Side-chain requirements of a nanobody against a fibronectin/fibrinogen-binding protein

A surface that mixes tyrosine rings with acidic and amide side chains poses a double problem: a binder has to cover the rings while supplying partners for the polar groups that it takes out of water. The site studied here, formed by helices and a loop of a fibronectin/fibrinogen-binding protein from Bacillales, was of this kind. All structures and binding outcomes described here came from computation, and none was measured.

Target sequence: MMRVANVNAFKQRANDLVRFVQQQLHKYQNKLAKLIEEYEQSKNKDTEQLYGELITANIYRIKQGDKEVTALNYYTNEEVVIPLNPTKSPSANAQYYYKQYNRMKTRERELQHQIQLTKDNIDYFSNNRTTITSYFCP

Starting nanobody: QVQLVESGGGLVQPGRSLRLSCAASGYDLSNNSVAWYRQAPGKQRELVASIFRRDITDYADSVKGRFTISRDNGKNTVYLQMNSLKPEDTAVYYCNVLIDGYWGQGTQVTVSS

Co-folded model of the target and the binder:
Amino acid sequence: MMRVANVNAFKQRANDLVRFVQQQLHKYQNKLAKLIEEYEQSKNKDTEQLYGELITANIYRIKQGDKEVTALNYYTNEEVVIPLNPTKSPSANAQYYYKQYNRMKTRERELQHQIQLTKDNIDYFSNNRTTITSYFCP
Amino acid sequence: QVQLVESGGGLVQPGRSLRLSCAASGYDLSNNSVAWYRQAPGKQRELVASIFRRDITDYADSVKGRFTISRDNGKNTVYLQMNSLKPEDTAVYYCNVLIDGYWGQGTQVTVSS
Repeated sequence: MMRVANVNAFKQRANDLVRFVQQQLHKYQNKLAKLIEEYEQSKNKDTEQLYGELITANIYRIKQGDKEVTALNYYTNEEVVIPLNPTKSPSANAQYYYKQYNRMKTRERELQHQIQLTKDNIDYFSNNRTTITSYFCP
Repeated sequence: QVQLVESGGGLVQPGRSLRLSCAASGYDLSNNSVAWYRQAPGKQRELVASIFRRDITDYADSVKGRFTISRDNGKNTVYLQMNSLKPEDTAVYYCNVLIDGYWGQGTQVTVSS
């Protein structure tokens, strides 16, 4: 034996490897879920771009101290209410929204990259588990 | 590296026309918002005209009907056609990419008899 005792030792080693791979898969799957949630939030960037444009197009009727402006959305023909920081000039309010758009656009690209890397790790450990299971744990 | 270059300024008599160009390199102006600003000596810089996505345009009241903003995506260039020029249009004119905050060096427009 090679024997029943040696088979059981191999089987226990295989079970330990499967457990380790399952722990890594769980880690990366949880990471992926968080990254996807953040990515969906970053898609709101189009609203920030629109608000910056509409403040710019209406800048002559906005005064520092205003808490909001109602403007026509040129793309949908619907009115929108845009929040303003009353302590900032109209141009500074437009710049705030442009900066938020740029921050969200950059974050979106970063998240796409990290999502792909995380998927690659999931694929790697999934293949390892399948190999171990097919060889040692039929 | 992004570069915006304004051109087409000069000295003209009242009632005449000028066409300003803003040519971009290192940055794609298509589907981006671009504006023309001007600054007269001793005055604050003011917004003159904007071109938004899908070529939606907006103008300051002082230039409506006289100025036209447009773009040629094939040349990566934004234009400001200035007709019926007045002495109060005298200023340095700047183009600006609204979203990214890029500015050109400016071109001088002087309207004088």

Residues were numbered sequentially along each chain, without an antibody numbering scheme. In the starting model, the nanobody's second binding loop, CDR2, lay against target Gln49, Glu53, Thr56, Ala57, Tyr74 and Tyr75, while CDR3 reached target Tyr98, Tyr101 and Asn102. Ser33 of CDR1 hydrogen-bonded to target Glu53, and framework Leu47 and Ala60 met target Tyr60. Each trial changed the nanobody and was compared with the best design so far, called the reference.

1. With lysine in place of Arg53, glycine in place of Ile56 and methionine in place of Asp100, computed binding went down sharply. Arg53 had formed a salt bridge with target Glu53, Ile56 had covered target Tyr74 and Tyr75, and Asp100 had hydrogen-bonded to target Asn102. Lysine kept the charge, but glycine offered no side chain and methionine little hydrogen bonding. The variant could not be placed reliably, and the starting design remained the reference.

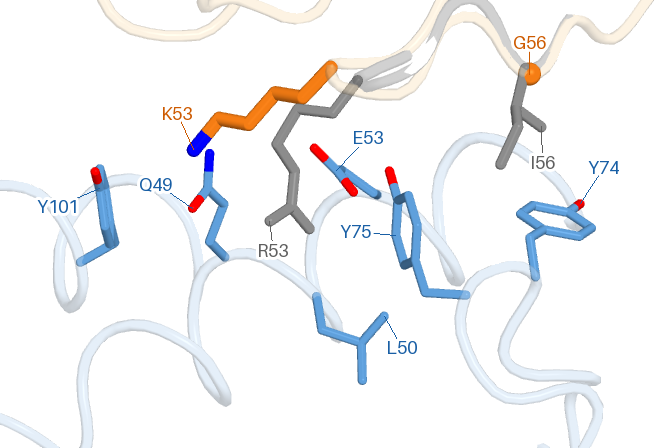
Lysine in place of Arg53 and glycine in place of Ile56 are laid onto the earlier pose, with old side chains gray, new ones orange and target residues, including Glu53, Tyr74 and Tyr75, blue. Throughout, dashed lines are the polar contacts of just the one model drawn; only those that persist from model to model count as bonds in the text.

2. A variant with leucine in place of Phe52 and arginine in place of both Ile56 and Leu98 was far inferior by the score. Phe52 had rested on target Glu53, Thr56 and Ala57, Ile56 on the target's loop tyrosines, and Leu98 on target Thr56 and Tyr98. Burying two charges at nonpolar contacts may have been costly, although no dependable structure emerged to show it.

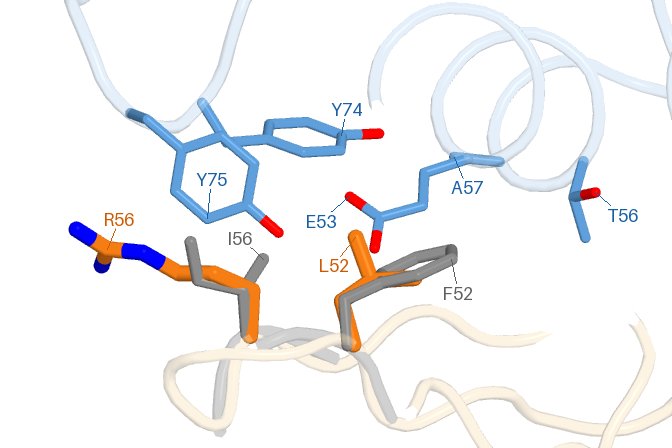
Leucine in place of Phe52 and arginine in place of Ile56 are overlaid on the earlier pose near target Thr56, Ala57 and Tyr74.

3. Alanine in place of Phe52, asparagine in place of Arg53 and isoleucine in place of Leu98 had a strongly negative predicted effect. These changes removed a ring and a positive charge from beside target Glu53, and shifted the branching of the side chain facing target Tyr98. The binding geometry was uncertain, and the three effects could not be separated.

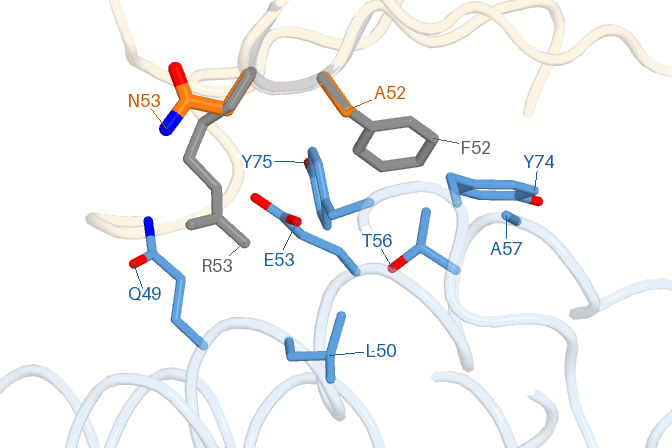
Alanine in place of Phe52 and asparagine in place of Arg53 are set on the earlier pose beside target Gln49, Glu53 and Tyr75.

4. Isoleucine in place of Phe52, the only change, underperformed in silico. Its new contacts could not be established. Since both side chains are hydrophobic, the result suggested that the patch at target Glu53, Thr56 and Ala57 suited a broad, flat ring better than a compact, branched group.

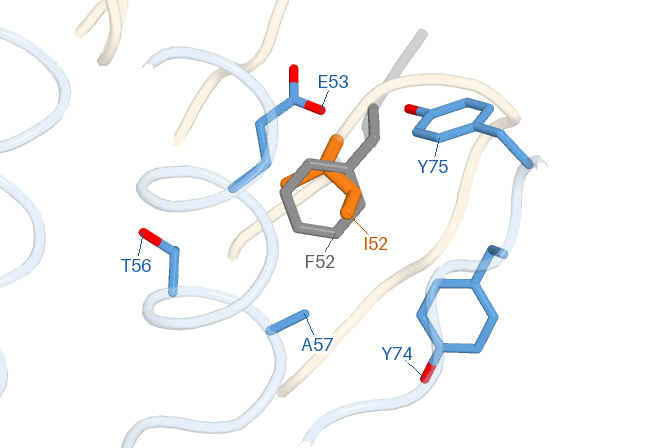
Isoleucine in place of Phe52 appears with target Glu53, Thr56 and Ala57.

5. The design with leucine in place of Phe52 and arginine in place of Ile99 was expected to be a much weaker binder. Ile99 had nestled against target Gln49, Tyr98 and Tyr101, with its backbone bonded to target Asn102. A long, positively charged side chain may have fitted poorly there, but no pose was trustworthy, and losing the Phe52 ring could also have explained the decline.

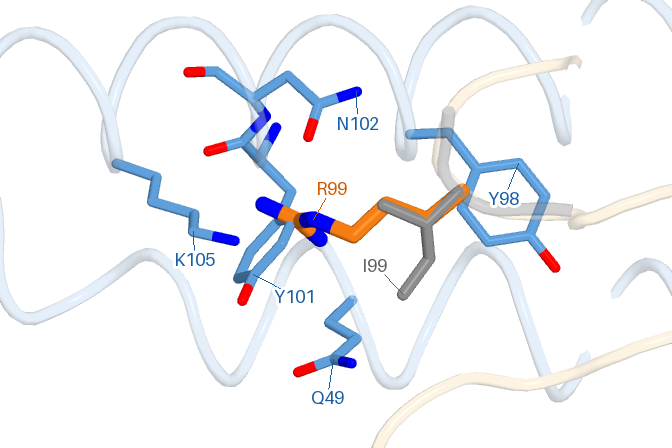
Arginine in place of Ile99 is superimposed on the earlier pose among target Tyr98, Tyr101, Asn102 and Lys105.

6. Lysine in place of Ser33, proline in place of Arg54 and tyrosine in place of Asp58 sent computed binding far down. The original residues had met target Glu53, Tyr75 and Ala57, respectively. Lysine might have paired with that glutamate, but it added bulk, as did tyrosine, while proline restricted the CDR2 backbone. With the complex unresolved, crowding and loop distortion both remained possible.

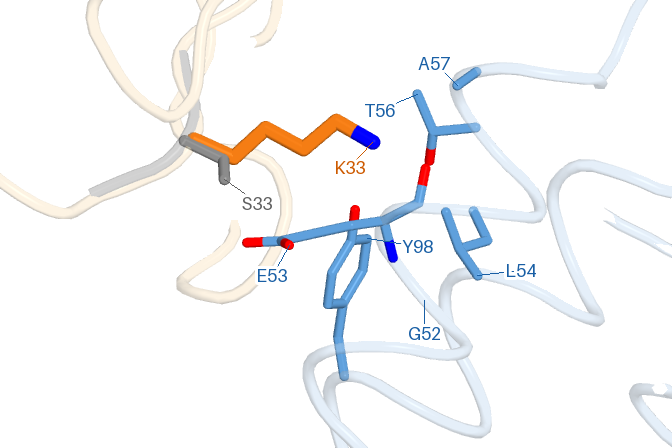
Lysine in place of Ser33 is laid onto the earlier pose near target Glu53, Thr56 and Tyr98.

7. For phenylalanine in place of Ser50, the predicted effect was negative. This CDR2 serine had only grazed target Thr56, and the variant found no convincing orientation. The light contact probably did not mean that there was room for a ring.

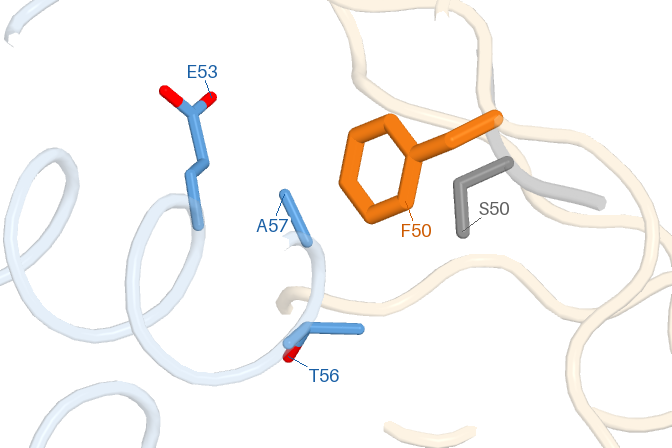
Phenylalanine in place of Ser50 is shown beside target Glu53, Thr56 and Ala57.

8. Isoleucine in place of Arg54, together with leucine in place of Ile56, underperformed severely in silico. Both original residues had leaned on target Tyr75, and Ile56 also on target Tyr74. The replacements could not be positioned with confidence, but the result suggested that nonpolar character alone was not enough for this loop, where reach, shape or charge may also have mattered.

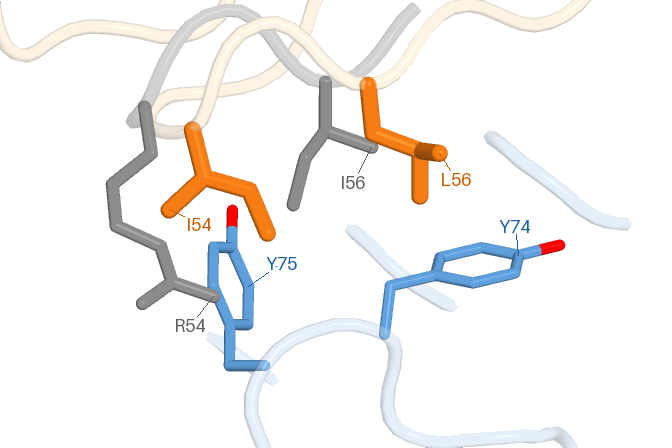
Leucine in place of Ile56 and isoleucine in place of Arg54 appear with target Tyr74 and Tyr75.

9. With histidine in place of Phe52, glutamate in place of Arg53 and glutamine in place of Asp58, the design was greatly inferior by the score. The salt-bridge partner of target Glu53 had become an acid, making repulsion plausible. A more polar ring and a longer side chain near target Ala57 may have contributed, though no reliable model of the complex was obtained.

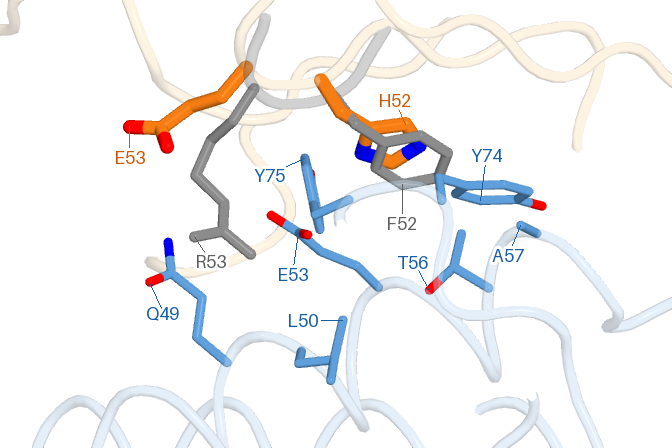
Histidine in place of Phe52 and glutamate in place of Arg53 are overlaid on the earlier pose by target Gln49, Glu53 and Tyr75.

10. When tyrosine was put in place of Ile56 and asparagine in place of both Asp58 and Ile99, computed binding went up, and this design became the reference. Tyr56 lay against target Tyr74, though no longer Tyr75. Asn58 added a hydrogen bond to the backbone of target Ala57, plausibly because an amide can donate one where a carboxylate cannot. Asn99 kept the contacts of isoleucine. Elsewhere, Phe52 exchanged target Thr56 for Tyr74, Arg53 gained hydrogen bonds to target Tyr75, and Asp100 lost its bond to target Asn102. No single change could be credited.

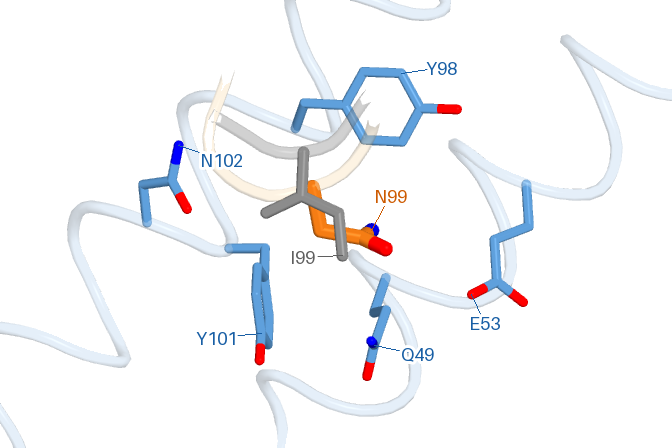
Asparagine in place of Ile99 is shown among target Gln49, Tyr98, Tyr101 and Asn102.

11. Leucine in place of Phe52, combined with isoleucine in place of Tyr56, gave a design expected to bind more weakly. Both rings had touched target Tyr74, and Phe52 had also covered target Glu53 and Ala57. The aliphatic replacements may have matched this surface less well, but their arrangement was undetermined.

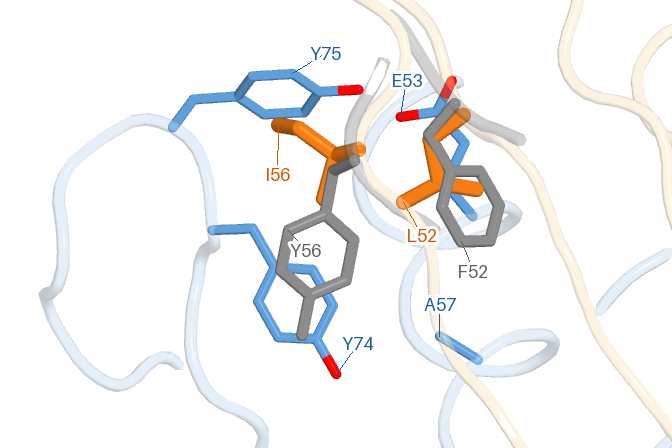
Leucine in place of Phe52 and isoleucine in place of Tyr56 appear beside target Glu53, Ala57 and Tyr74.

12. Leucine in place of Phe52, now on its own, had a large negative predicted effect. As in trial 4, this pointed to a need for the ring, which here spanned target Glu53, Ala57 and Tyr74. No credible pose was found, and the contacts did not explain why the loss was milder in trial 11, where Tyr56 had also been replaced.

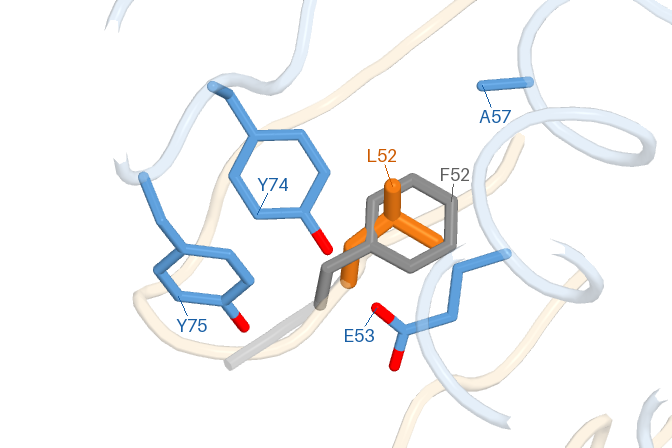
Leucine in place of Phe52 is drawn with target Glu53, Ala57, Tyr74 and Tyr75.

13. The variant with tryptophan in place of Arg53 and glutamine in place of Asp100 underperformed by a wide margin in silico. In the reference, Arg53 had paired with target Glu53 and hydrogen-bonded to target Tyr75, while Asp100 had paired with target Lys105. Neutral replacements could sustain neither salt bridge, a plausible cause of the decline, although where they lay was unclear.

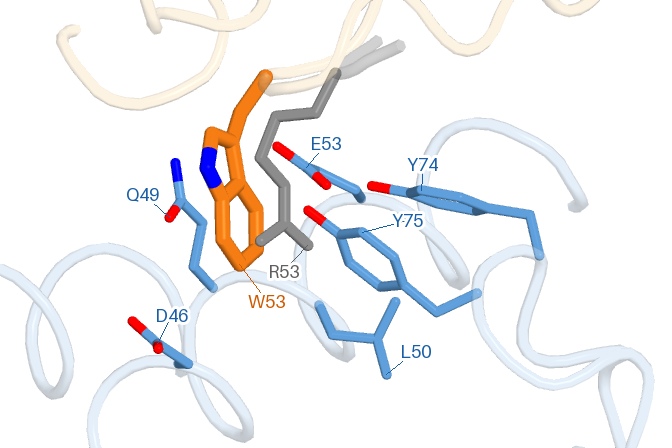
Tryptophan in place of Arg53 is shown near target Asp46, Gln49, Glu53 and Tyr75.

14. Aspartate in place of Asn31 and asparagine in place of Gly101 made the design superior by the score, and both were carried forward. Neither original residue had held a steady contact, and the new ones only brushed the target, Asp31 at Gln49 and Asn101 at Gln95. Ser33 gained packing and a hydrogen bond with target Tyr98, and Phe52 regained target Thr56. Meanwhile, Asn99 drew away from target Gln49 and Tyr101, and Asp100 lost its salt bridge. The benefit may therefore have been indirect, through the seating of the loops.

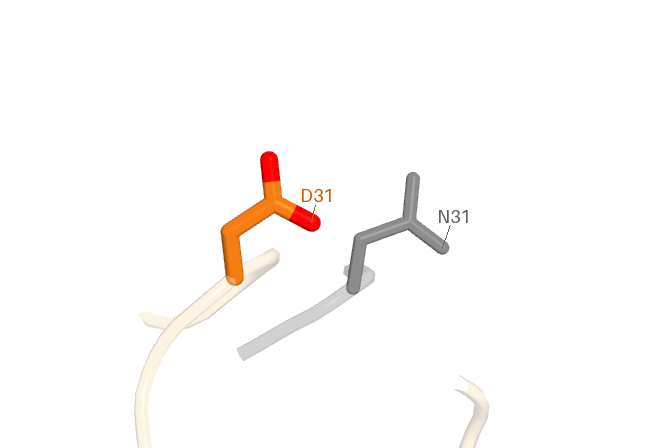
Aspartate in place of Asn31 is shown with no target residue close enough to be drawn.

15. Serine in place of Asn58, isoleucine in place of Asn99 and glycine in place of Asn101 left computed binding essentially unchanged, so the reference was kept. Ser58 still touched target Ala57 but lacked the bond to its backbone, whereas Ile99 recovered packing against target Gln49 and Tyr101. Gly101 made no lasting contact, Ser33 parted from target Tyr98, and a bond from Asp100 to target Asn102, present again in the reference, was lost. Gains and losses may have cancelled.

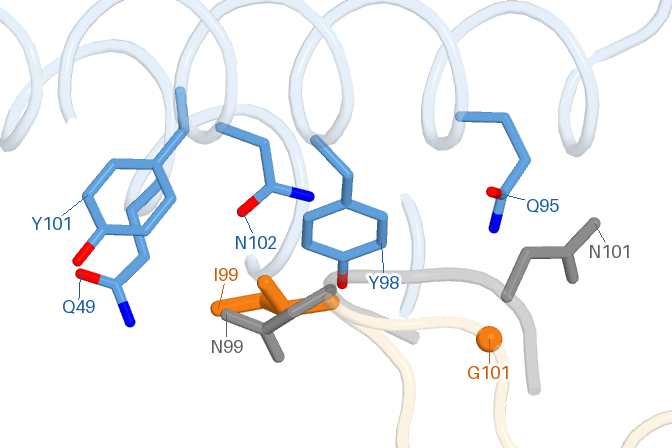
Isoleucine in place of Asn99 and glycine in place of Asn101 appear with target Gln49, Gln95, Tyr98 and Tyr101.

16. Glutamate in place of Asn99 outperformed the reference in silico and was carried forward. Asparagine had touched target Tyr98 and formed a backbone hydrogen bond to target Asn102. Glutamate kept both contacts, reached target Tyr101 and hydrogen-bonded to target Gln49. Its extra methylene probably let it lie along the rings while presenting a carboxylate to the glutamine amide.

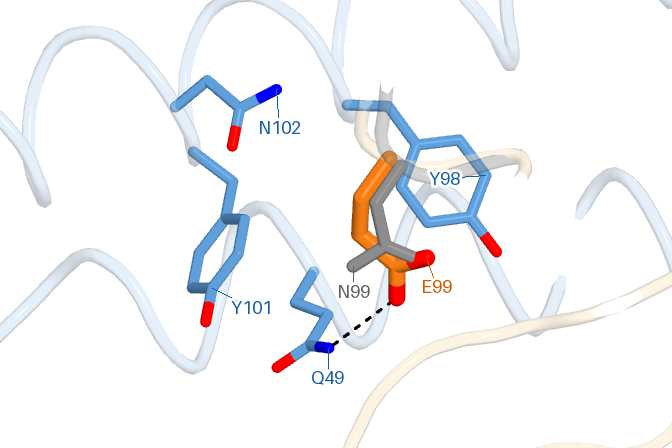
Glutamate in place of Asn99 is drawn among target Gln49, Tyr98, Tyr101 and Asn102.

17. With arginine in place of Ser33, the nanobody was expected to be a far weaker binder, and the change was not kept. Serine had sat against target Tyr98 and hydrogen-bonded to it, whereas the variant had no well-defined placement. Consistent with the lysine in trial 6, this suggested too little room for a long, basic side chain, despite the nearby target Glu53.

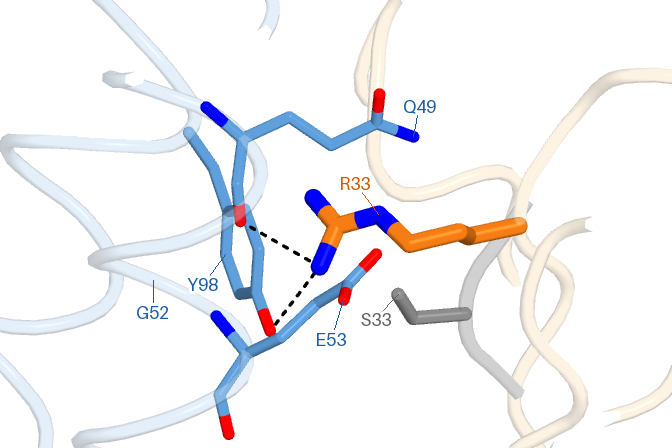
Arginine in place of Ser33 is shown near target Gln49, Gly52, Glu53 and Tyr98.

The best design overall came from trial 16. It differed from the start at Asp31, Tyr56, Asn58, Glu99 and Asn101, and its computed binding was far better, although its interface was modelled with only moderate confidence.

Final nanobody: QVQLVESGGGLVQPGRSLRLSCAASGYDLSDNSVAWYRQAPGKQRELVASIFRRDYTNYADSVKGRFTISRDNGKNTVYLQMNSLKPEDTAVYYCNVLEDNYWGQGTQVTVSS

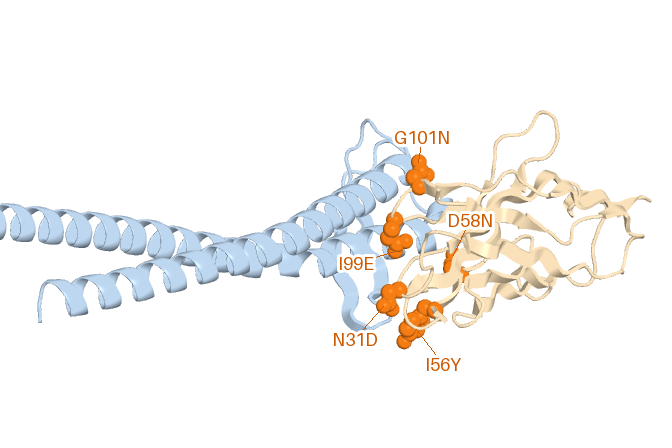
The whole final complex is shown with the target pale blue, the binder pale orange and the side chains that differ from the start as orange spheres.

The predictions favored an interface carried by CDR2 and CDR3. The clearest preferences, each isolated by a single change, were phenylalanine at binder position 52, spanning target Glu53, Thr56, Ala57 and Tyr74, and glutamate over asparagine at position 99, combining tyrosine packing with a bond to target Gln49. Arginine at 53, paired with target Glu53, was also favored, as were tyrosine at 56 against the target's loop and asparagine at 58 facing the backbone of target Ala57. These positions were only ever changed in combination, like the peripheral 31 and 101. Supporting contacts came from Leu47 on target Tyr60, Arg54 on target Tyr75, Leu98 on target Tyr98 and Asp100 on target Asn102.

The predictions also favored keeping the small serines at binder positions 33 and 50. They argued against a long basic residue at 33, a bulky ring at 50 and an aliphatic side chain at 52, and, less directly, against removing or reversing the charge at 53.